# A two-helix minibinder against sigma-70

The starting design was a 64-residue minibinder with two helices lying against a mostly helical surface of RNA polymerase subunit sigma-70 from Thomasclavelia ramosa.

Target sequence: MRIPKKNLTAEQSRIREDLENQLKYKGLDGKYFQDLVEDYIFLLVKKDTLQEDIDENGVRITTYNSKGLPIEKKNESYDLLLKYNQQMIKILEYLGIKPSENTVSGGSDDEL

Starting design: MEERELTEDELFEAMDEALAAIEELKRENERSGSEDNEERLAQALEEYRSLLDQLFELEERKKS

Backbone model:
Amino acid sequence: MRIPKKNLTAEQSRIREDLENQLKYKGLDGKYFQDLVEDYIFLLVKKDTLQEDIDENGVRITTYNSKGLPIEKKNESYDLLLKYNQQMIKILEYLGIKPSENTVSGGSDDEL
Amino acid sequence: MEERELTEDELFEAMDEALAAIEELKRENERSGSEDNEERLAQALEEYRSLLDQLFELEERKKS
């Protein structure tokens, strides 16, 4: 199952291409790696949607405890976004791509 | 006809377990590839995708 390019933003499509190119560079071929890249892109698409929700509704919301005192808590979309990000990092680790490698290495560093 | 609706936390735990199983099967396959091992790997990959689908459906229901 492969997400159609028309359902991806240009940035999401570039990220998929970058991951696929890094796998080719490492000589990691086969269905296992391709399936995990697609899983990563599924998470990325949903994460970006959550980010749009957070941009519109805020990272913190004010609620009130049982005593009527204001408390701030994180938007549920923010907690979910963090969990998606954790899954994405785990997938990168299984693919042999370290989370910060694209930022500091230089070979395939791109406008992320 | 068994229904199983996992909570959000249970889904993430199951996803972690599925990735760990995928990693273990990958290591076993690198040492001695077999059709049973490749079939188990394919099944684990499908399980992870199924868990993702369940998670996304859960989040869609929460929006309504």

All structures were computed, and every verdict on binding was a prediction from the modelled interface, never a measurement.

On binder helix 1, Phe12 rested against the target's Leu80, Lys83, Tyr84 and Gln87, while Asp9 and Asp16 formed salt bridges with target Lys83 and Lys90. On helix 2, Leu41 and Leu45 met target Tyr32, Tyr48 and Leu52 lay against target Asp39, and Phe56 sat among the target's Phe42, Leu43, Lys46 and Tyr84. Each new design carried mutations in the binder and was compared with its parent, the best design up to that point.

## The hydrophobic face and its margins

Design 1 carried p.Gln54Asn and p.Glu59Val, and its predicted engagement of the target waned sharply. In the parent, Gln54 of helix 2 had no stable contact and Glu59 leaned on target Leu80. The variant could not be placed reliably on the target. Valine and asparagine both favor helices less than the residues they replaced, but the contacts did not explain so large a drop.

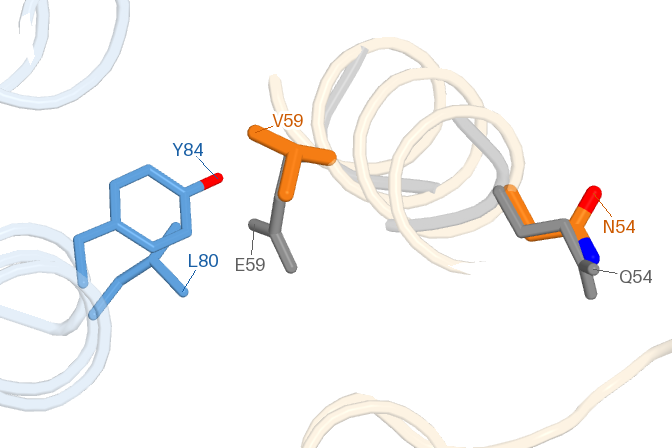
Mutations p.Glu59Val and p.Gln54Asn laid onto the parent's pose near target Leu80 and Tyr84, with old side chains gray, new ones orange and target residues blue. These views use one predicted model apiece and draw its polar contacts as dashes; the text follows the consensus of the predictions, so the two can differ.

With p.Ile22Val and p.Phe56Met, the predicted affinity of design 2 declined. Val22 on helix 1 picked up target Tyr94. Met56 kept target Phe42 and reached Met1, but gave up Leu43, Lys46 and Tyr84. A flexible thioether probably filled this site less well than a flat ring.

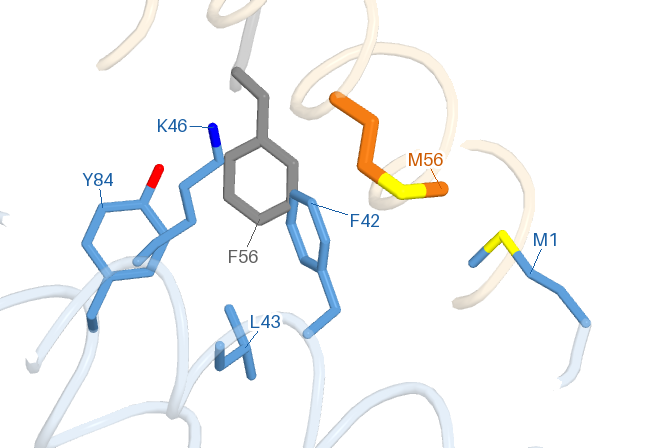
Mutation p.Phe56Met with target Met1, Phe42, Leu43, Lys46 and Tyr84.

In design 3, p.Leu55Phe with p.Phe56Trp was a large predicted loss for binding. Both parent residues had touched target Tyr84, and no dependable pose emerged once they were enlarged. The neighboring rings may have crowded the site, though neither could be blamed alone.

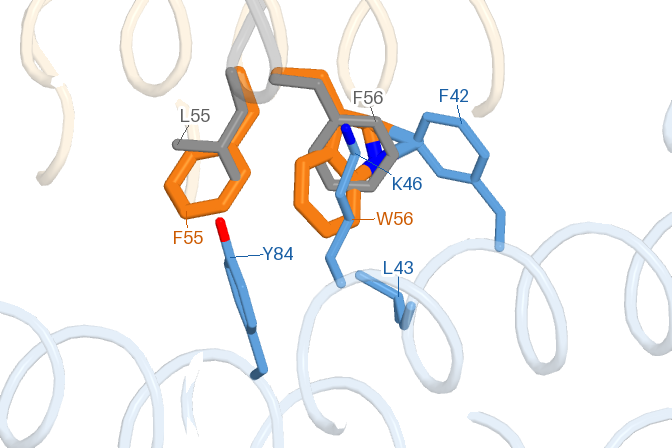
Mutations p.Phe56Trp and p.Leu55Phe with target Phe42, Leu43, Lys46 and Tyr84.

If tested, design 4, with p.Phe12Met and p.Ile22Leu, would be expected to trail the parent. Met12 retained target Lys83 and Gln87 but lost Leu80 and Tyr84, the more hydrophobic part of the phenylalanine's site. Leu22 gained target Tyr94 as binder Leu19 lost it, so the missing ring seemed the likelier cause.

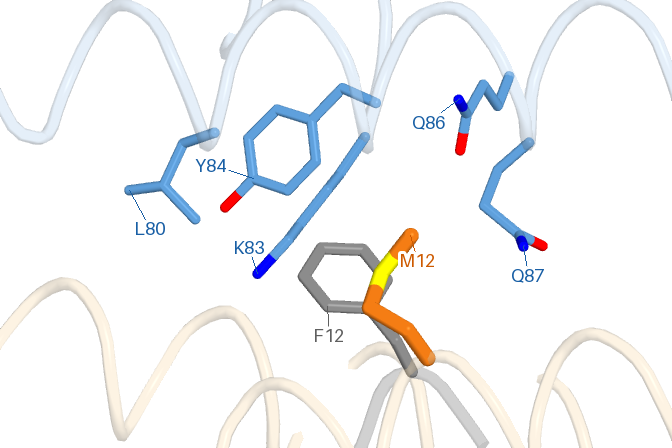
Mutation p.Phe12Met with target Leu80, Lys83, Tyr84, Gln86 and Gln87.

Design 5 combined p.Leu41Phe and p.Glu60Phe, and modelled engagement fell steeply. Near opposite ends of helix 2, Leu41 had rested on target Tyr32 and Glu60 had grazed target Lys46. The variant's placement was too uncertain to read contacts from. Extra bulk at either site, or removal of an acid near the lysine, might have contributed.

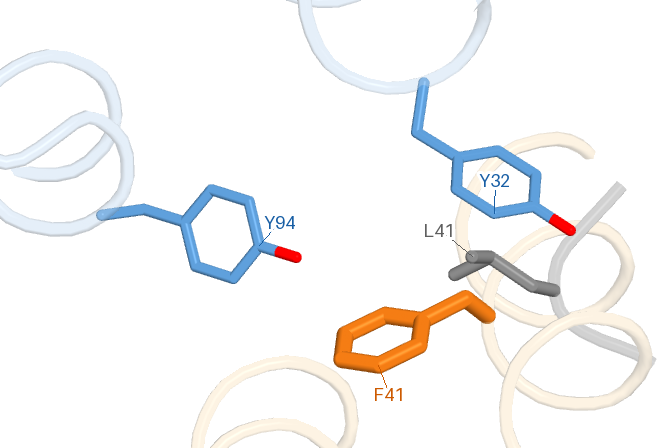
Mutation p.Leu41Phe with target Tyr32 and Tyr94.

For design 6, bearing p.Leu41Arg and p.Leu52Glu, computed affinity declined heavily. Arg41 still lay on target Tyr32. Glu52 formed a salt bridge with target Arg2 and touched Phe42, but it left Leu43 and put its negative charge close to Asp39. Repulsion and lost hydrophobic packing plausibly outweighed the new ion pair.

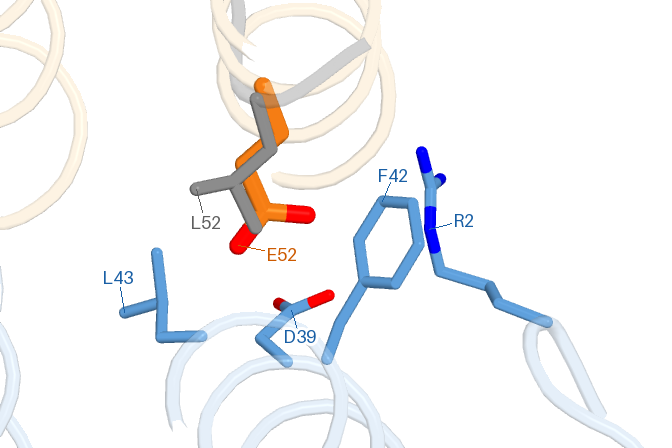
Mutation p.Leu52Glu with target Arg2, Asp39, Phe42 and Leu43.

The pairing of p.Phe12Gln and p.Glu23Lys in design 7 was a predicted loss for binding. Lys23 kept the glutamate's contact with target Tyr94. Gln12, however, only skimmed the target, with Leu80 and Tyr84 out of reach, and binder Leu19 came away from target Ile91 and Tyr94. A polar amide seemed a poor substitute for the ring that had seated helix 1.

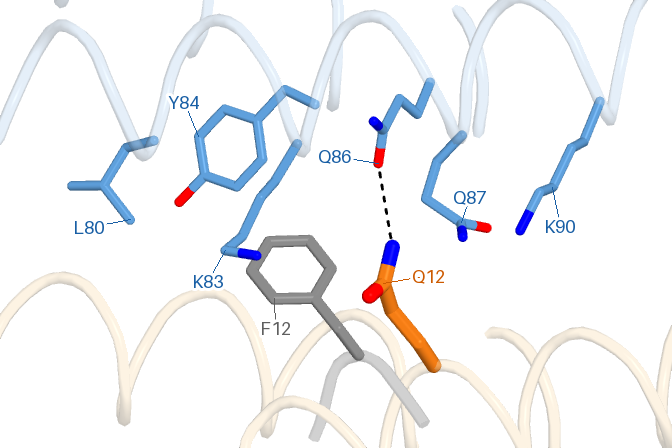
Mutation p.Phe12Gln with target Leu80, Lys83, Tyr84, Gln86, Gln87 and Lys90.

## The rim of the interface

Design 8, with p.Glu23Gly and p.Glu59Val, should come out behind the parent if tested, according to the prediction. Gly23 hardly reached target Tyr94, and Val59 only brushed Leu80 and Tyr84. Valine is hydrophobic but short, and it may have lacked the reach that let glutamate lie against Leu80. It had now appeared in two unfavorable designs, though never alone.

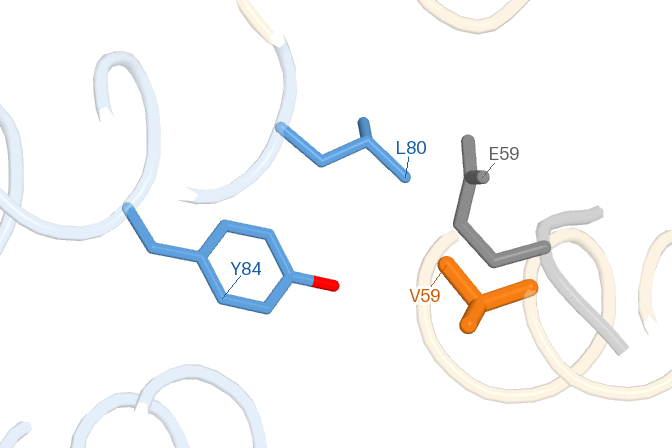
Mutation p.Glu59Val with target Leu80 and Tyr84.

In design 9, with p.Asp9Ile and p.Lys26Tyr, predicted engagement persisted about unchanged, and the parent was kept. Ile9 gave up the salt bridge to target Lys83. Tyr26 lost the lysine's hydrogen bond to the backbone of target Tyr94 but lay against both Tyr32 and Phe33. Aromatic packing and new polar contacts from helix 2 may have offset the losses.

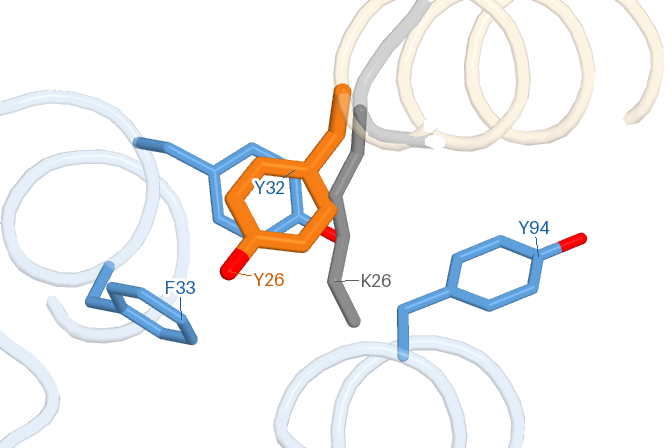
Mutation p.Lys26Tyr with target Tyr32, Phe33 and Tyr94.

With p.Asp16Ser and p.Glu23Asp, the modelled affinity of design 10 dropped sharply. Ser16 preserved the hydrogen bond to target Gln87 but, being uncharged, could not keep the salt bridge with Lys90. The shorter Asp23 lost target Tyr94, as did binder Leu19. Helix 1 thus gave up both an ion pair and packing, and their shares could not be separated.

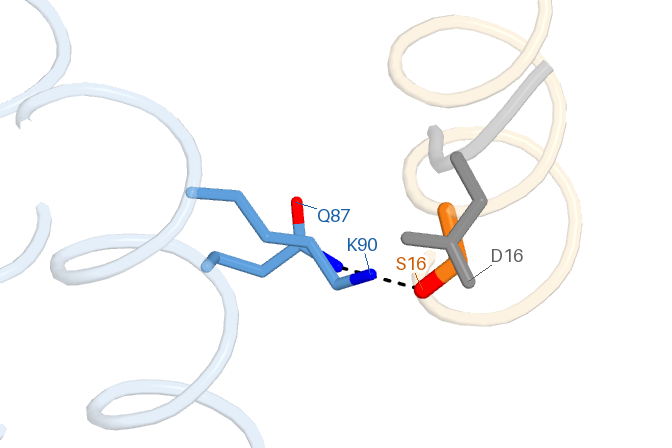
Mutation p.Asp16Ser with target Gln87 and Lys90.

In design 11, p.Glu23Leu with p.Leu55Arg was computed to be a loss for binding. Leu23 spread across target Lys90, Glu93 and Tyr94, while Arg55 exchanged packing on Tyr84 for a hydrogen bond. Meanwhile, binder Phe12, Leu19 and Glu59 lost target Gln87, Tyr94 and Leu80, respectively. The local gains may have come at the expense of the wider fit.

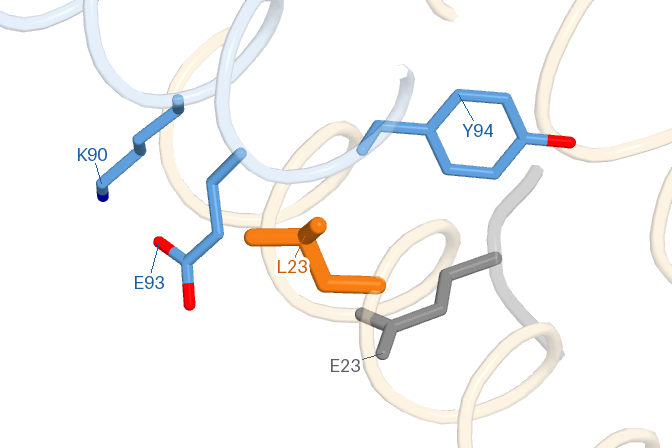
Mutation p.Glu23Leu with target Lys90, Glu93 and Tyr94.

If tested, design 12, with p.Ala42Gly and p.Leu55Asn, would be expected to come out ahead of the parent. Binder Gly42 only grazed target Lys31. Asn55 kept the leucine's packing on target Tyr84 and added a hydrogen bond, whereas arginine had supplied only the bond. A compact amide may suit a tyrosine, which offers both a ring and a hydroxyl. Binder Arg49 and Asp53 also gained polar contacts, so the credit remained shared. This design became the parent.

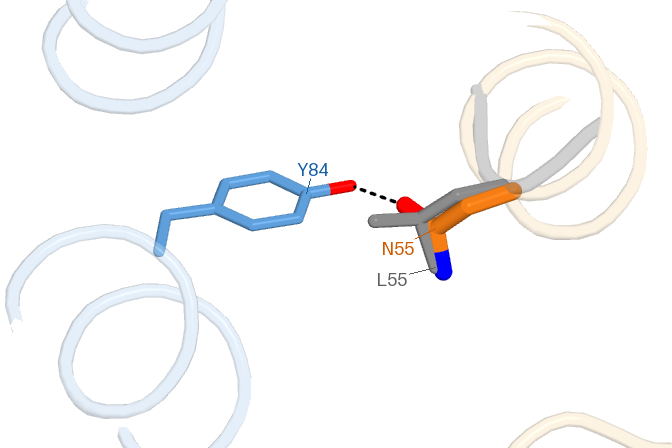
Mutation p.Leu55Asn with target Tyr84.

## Around target Tyr32 and along helix 2

Design 13 added p.Lys26Arg and p.Asp53Met, and predicted engagement intensified. Lys26 had rested on target Tyr32 and Phe33, while Arg26 concentrated on Tyr32, both lying against it and hydrogen bonding to it. Met53 exchanged the aspartate's contacts with target Met1 for packing on Phe42. A flat guanidinium and a nonpolar chain are both reasonable partners for aromatic rings, and either could have helped. Both mutations were carried forward in the new parent.

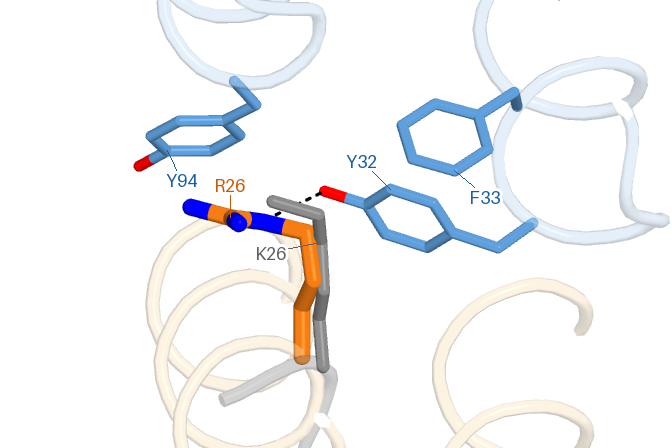
Mutation p.Lys26Arg with target Tyr32, Phe33 and Tyr94.

For design 14, with p.Asp9Ala and p.Phe12Ile, predicted affinity declined steeply. The parent's Asp9 had paired with target Lys83, and Phe12 had covered Leu80, Lys83 and Tyr84. The model found no convincing pose for the variant. Since design 9 had tolerated losing the aspartate, the likelier cause was replacing the ring with a smaller, branched side chain.

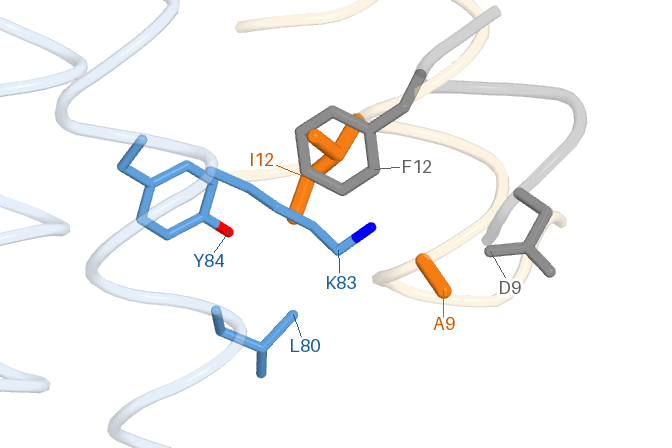
Mutations p.Phe12Ile and p.Asp9Ala with target Leu80, Lys83 and Tyr84.

The combination of p.Leu45Ala and p.Met53Glu in design 15 was roughly binding-neutral in the model, and the parent stayed. Ala45 kept target Tyr32 but lost Leu36, which binder Ile22 picked up. Glu53 left target Phe42 and scarcely met Met1, while binder Arg26 moved from Tyr32 to Phe33 and the Tyr94 backbone. This region seemed able to rearrange, and methionine at position 53 did not appear essential.

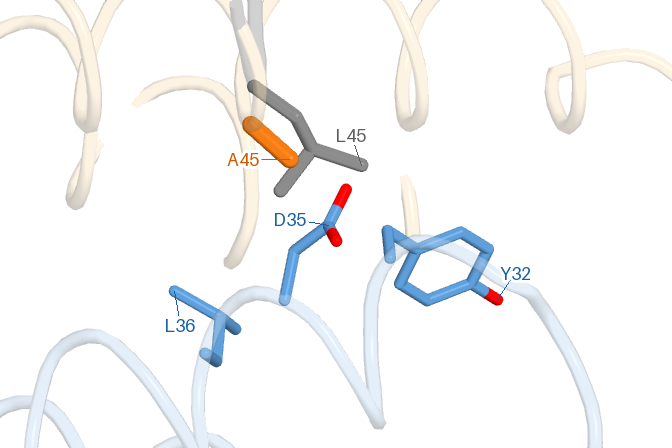
Mutation p.Leu45Ala with target Tyr32, Asp35 and Leu36.

Design 16, with p.Glu46Arg and p.Lys63Arg, would be expected to beat the parent if tested. Binder position 46 made no lasting target contact with either side chain. At the end of helix 2, Lys63 had brushed target Thr49, and Arg63 just reached Leu50 and Ser77. Binder Arg26 regained target Phe33. These small shifts did not clearly explain the gain, although a less negative binder might suit the target's nearby acids. This design became the parent.

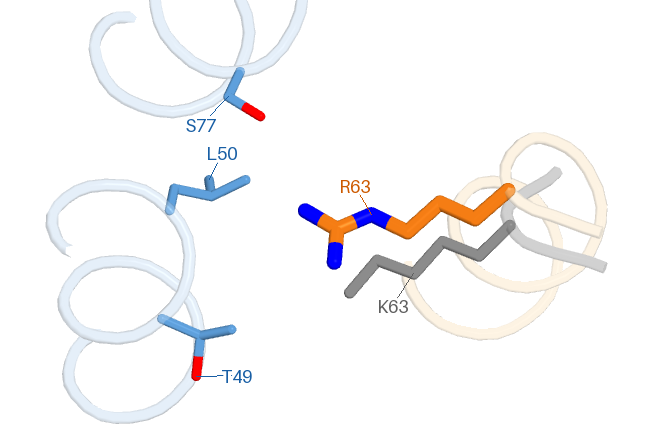
Mutation p.Lys63Arg with target Thr49, Leu50 and Ser77.

In design 17, carrying p.Glu23Gly and p.Leu45Ala, computed engagement held about level, and neither mutation was kept. Gly23 lost a hydrogen bond to target Tyr32 and most of its contact with Tyr94, and Ala45 again let go of Leu36. Binder Arg26 gained hydrogen bonds to the backbone of target Tyr94 and Leu95, perhaps compensating. Tolerance of glycine here pointed toward Val59 as the problem in design 8, although the parents differed.

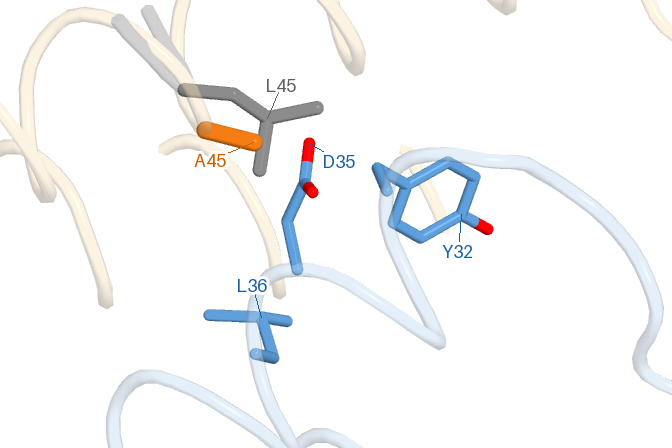
Mutation p.Leu45Ala with target Tyr32, Asp35 and Leu36.

With p.Asn29Tyr and p.Leu41Phe, the predicted affinity of design 18 declined. Position 29 on helix 1 stayed clear of the target. Phe41 kept target Tyr32 and added Tyr94, so lost contacts did not explain the result. Phenylalanine here had also accompanied the drop in design 5, which suggested an awkward fit without proving one.

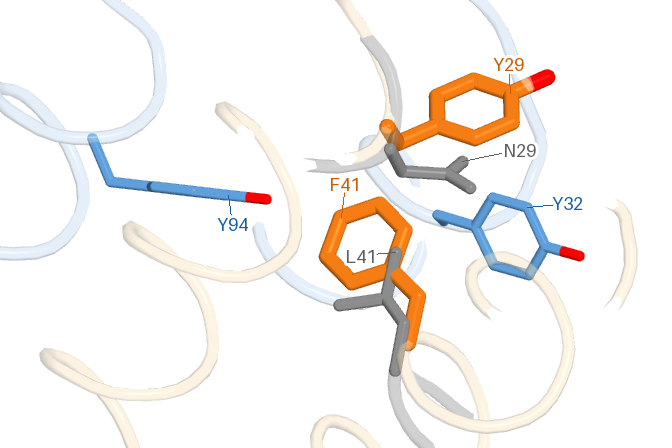
Mutation p.Leu41Phe with target Tyr32 and Tyr94.

## What this target wants

The best design overall was design 16, which carried p.Lys26Arg, p.Ala42Gly, p.Glu46Arg, p.Asp53Met, p.Leu55Asn and p.Lys63Arg. It was predicted to bind far better than the starting design, with a confidently modelled interface.

Final design: MEERELTEDELFEAMDEALAAIEELRRENERSGSEDNEERLGQALREYRSLLMQNFELEERKRS

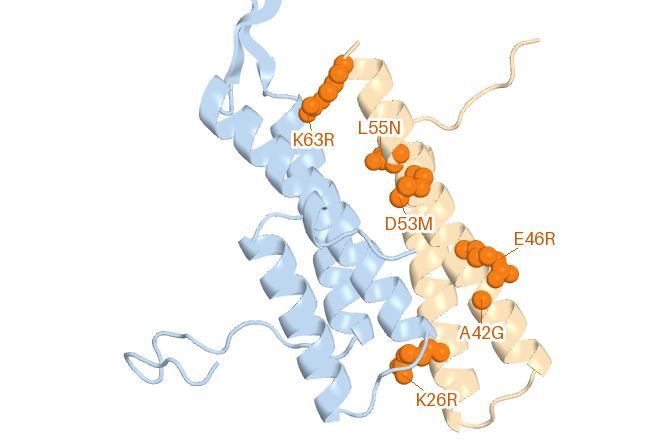
The final complex, with the target pale blue, the binder pale orange and side chains that differ from the start as orange spheres.

The predictions favored phenylalanine at binder positions 12 and 56, the first against target Leu80 and Tyr84, the second among Phe42, Leu43, Lys46 and Tyr84. Every design that replaced either ring fell behind. Binder Leu19, Tyr48 and Leu52 completed this core, although the first two were never mutated.

Around it, the favored design placed acids opposite target lysines: Glu8 and Asp9 at Lys83, Asp16 at Lys90 and Glu60 at Lys46. Binder Arg49 paired with target Asp39. The target's tyrosines appeared to suit side chains that both pack and hydrogen bond, as binder Asn55 did at Tyr84 and Arg26 at Tyr32. Binder positions 9, 45 and 53 looked more forgiving, and position 23 tolerated glycine in one setting.

Because mutations always came in pairs, the warnings remained inferences. The predictions argued against an acid at binder position 52 beside target Asp39, larger rings at 55 and 56 together, phenylalanine at 41, valine at 59, and shortening 16 and 23 together. They favored keeping the aromatic core intact and refining its edges.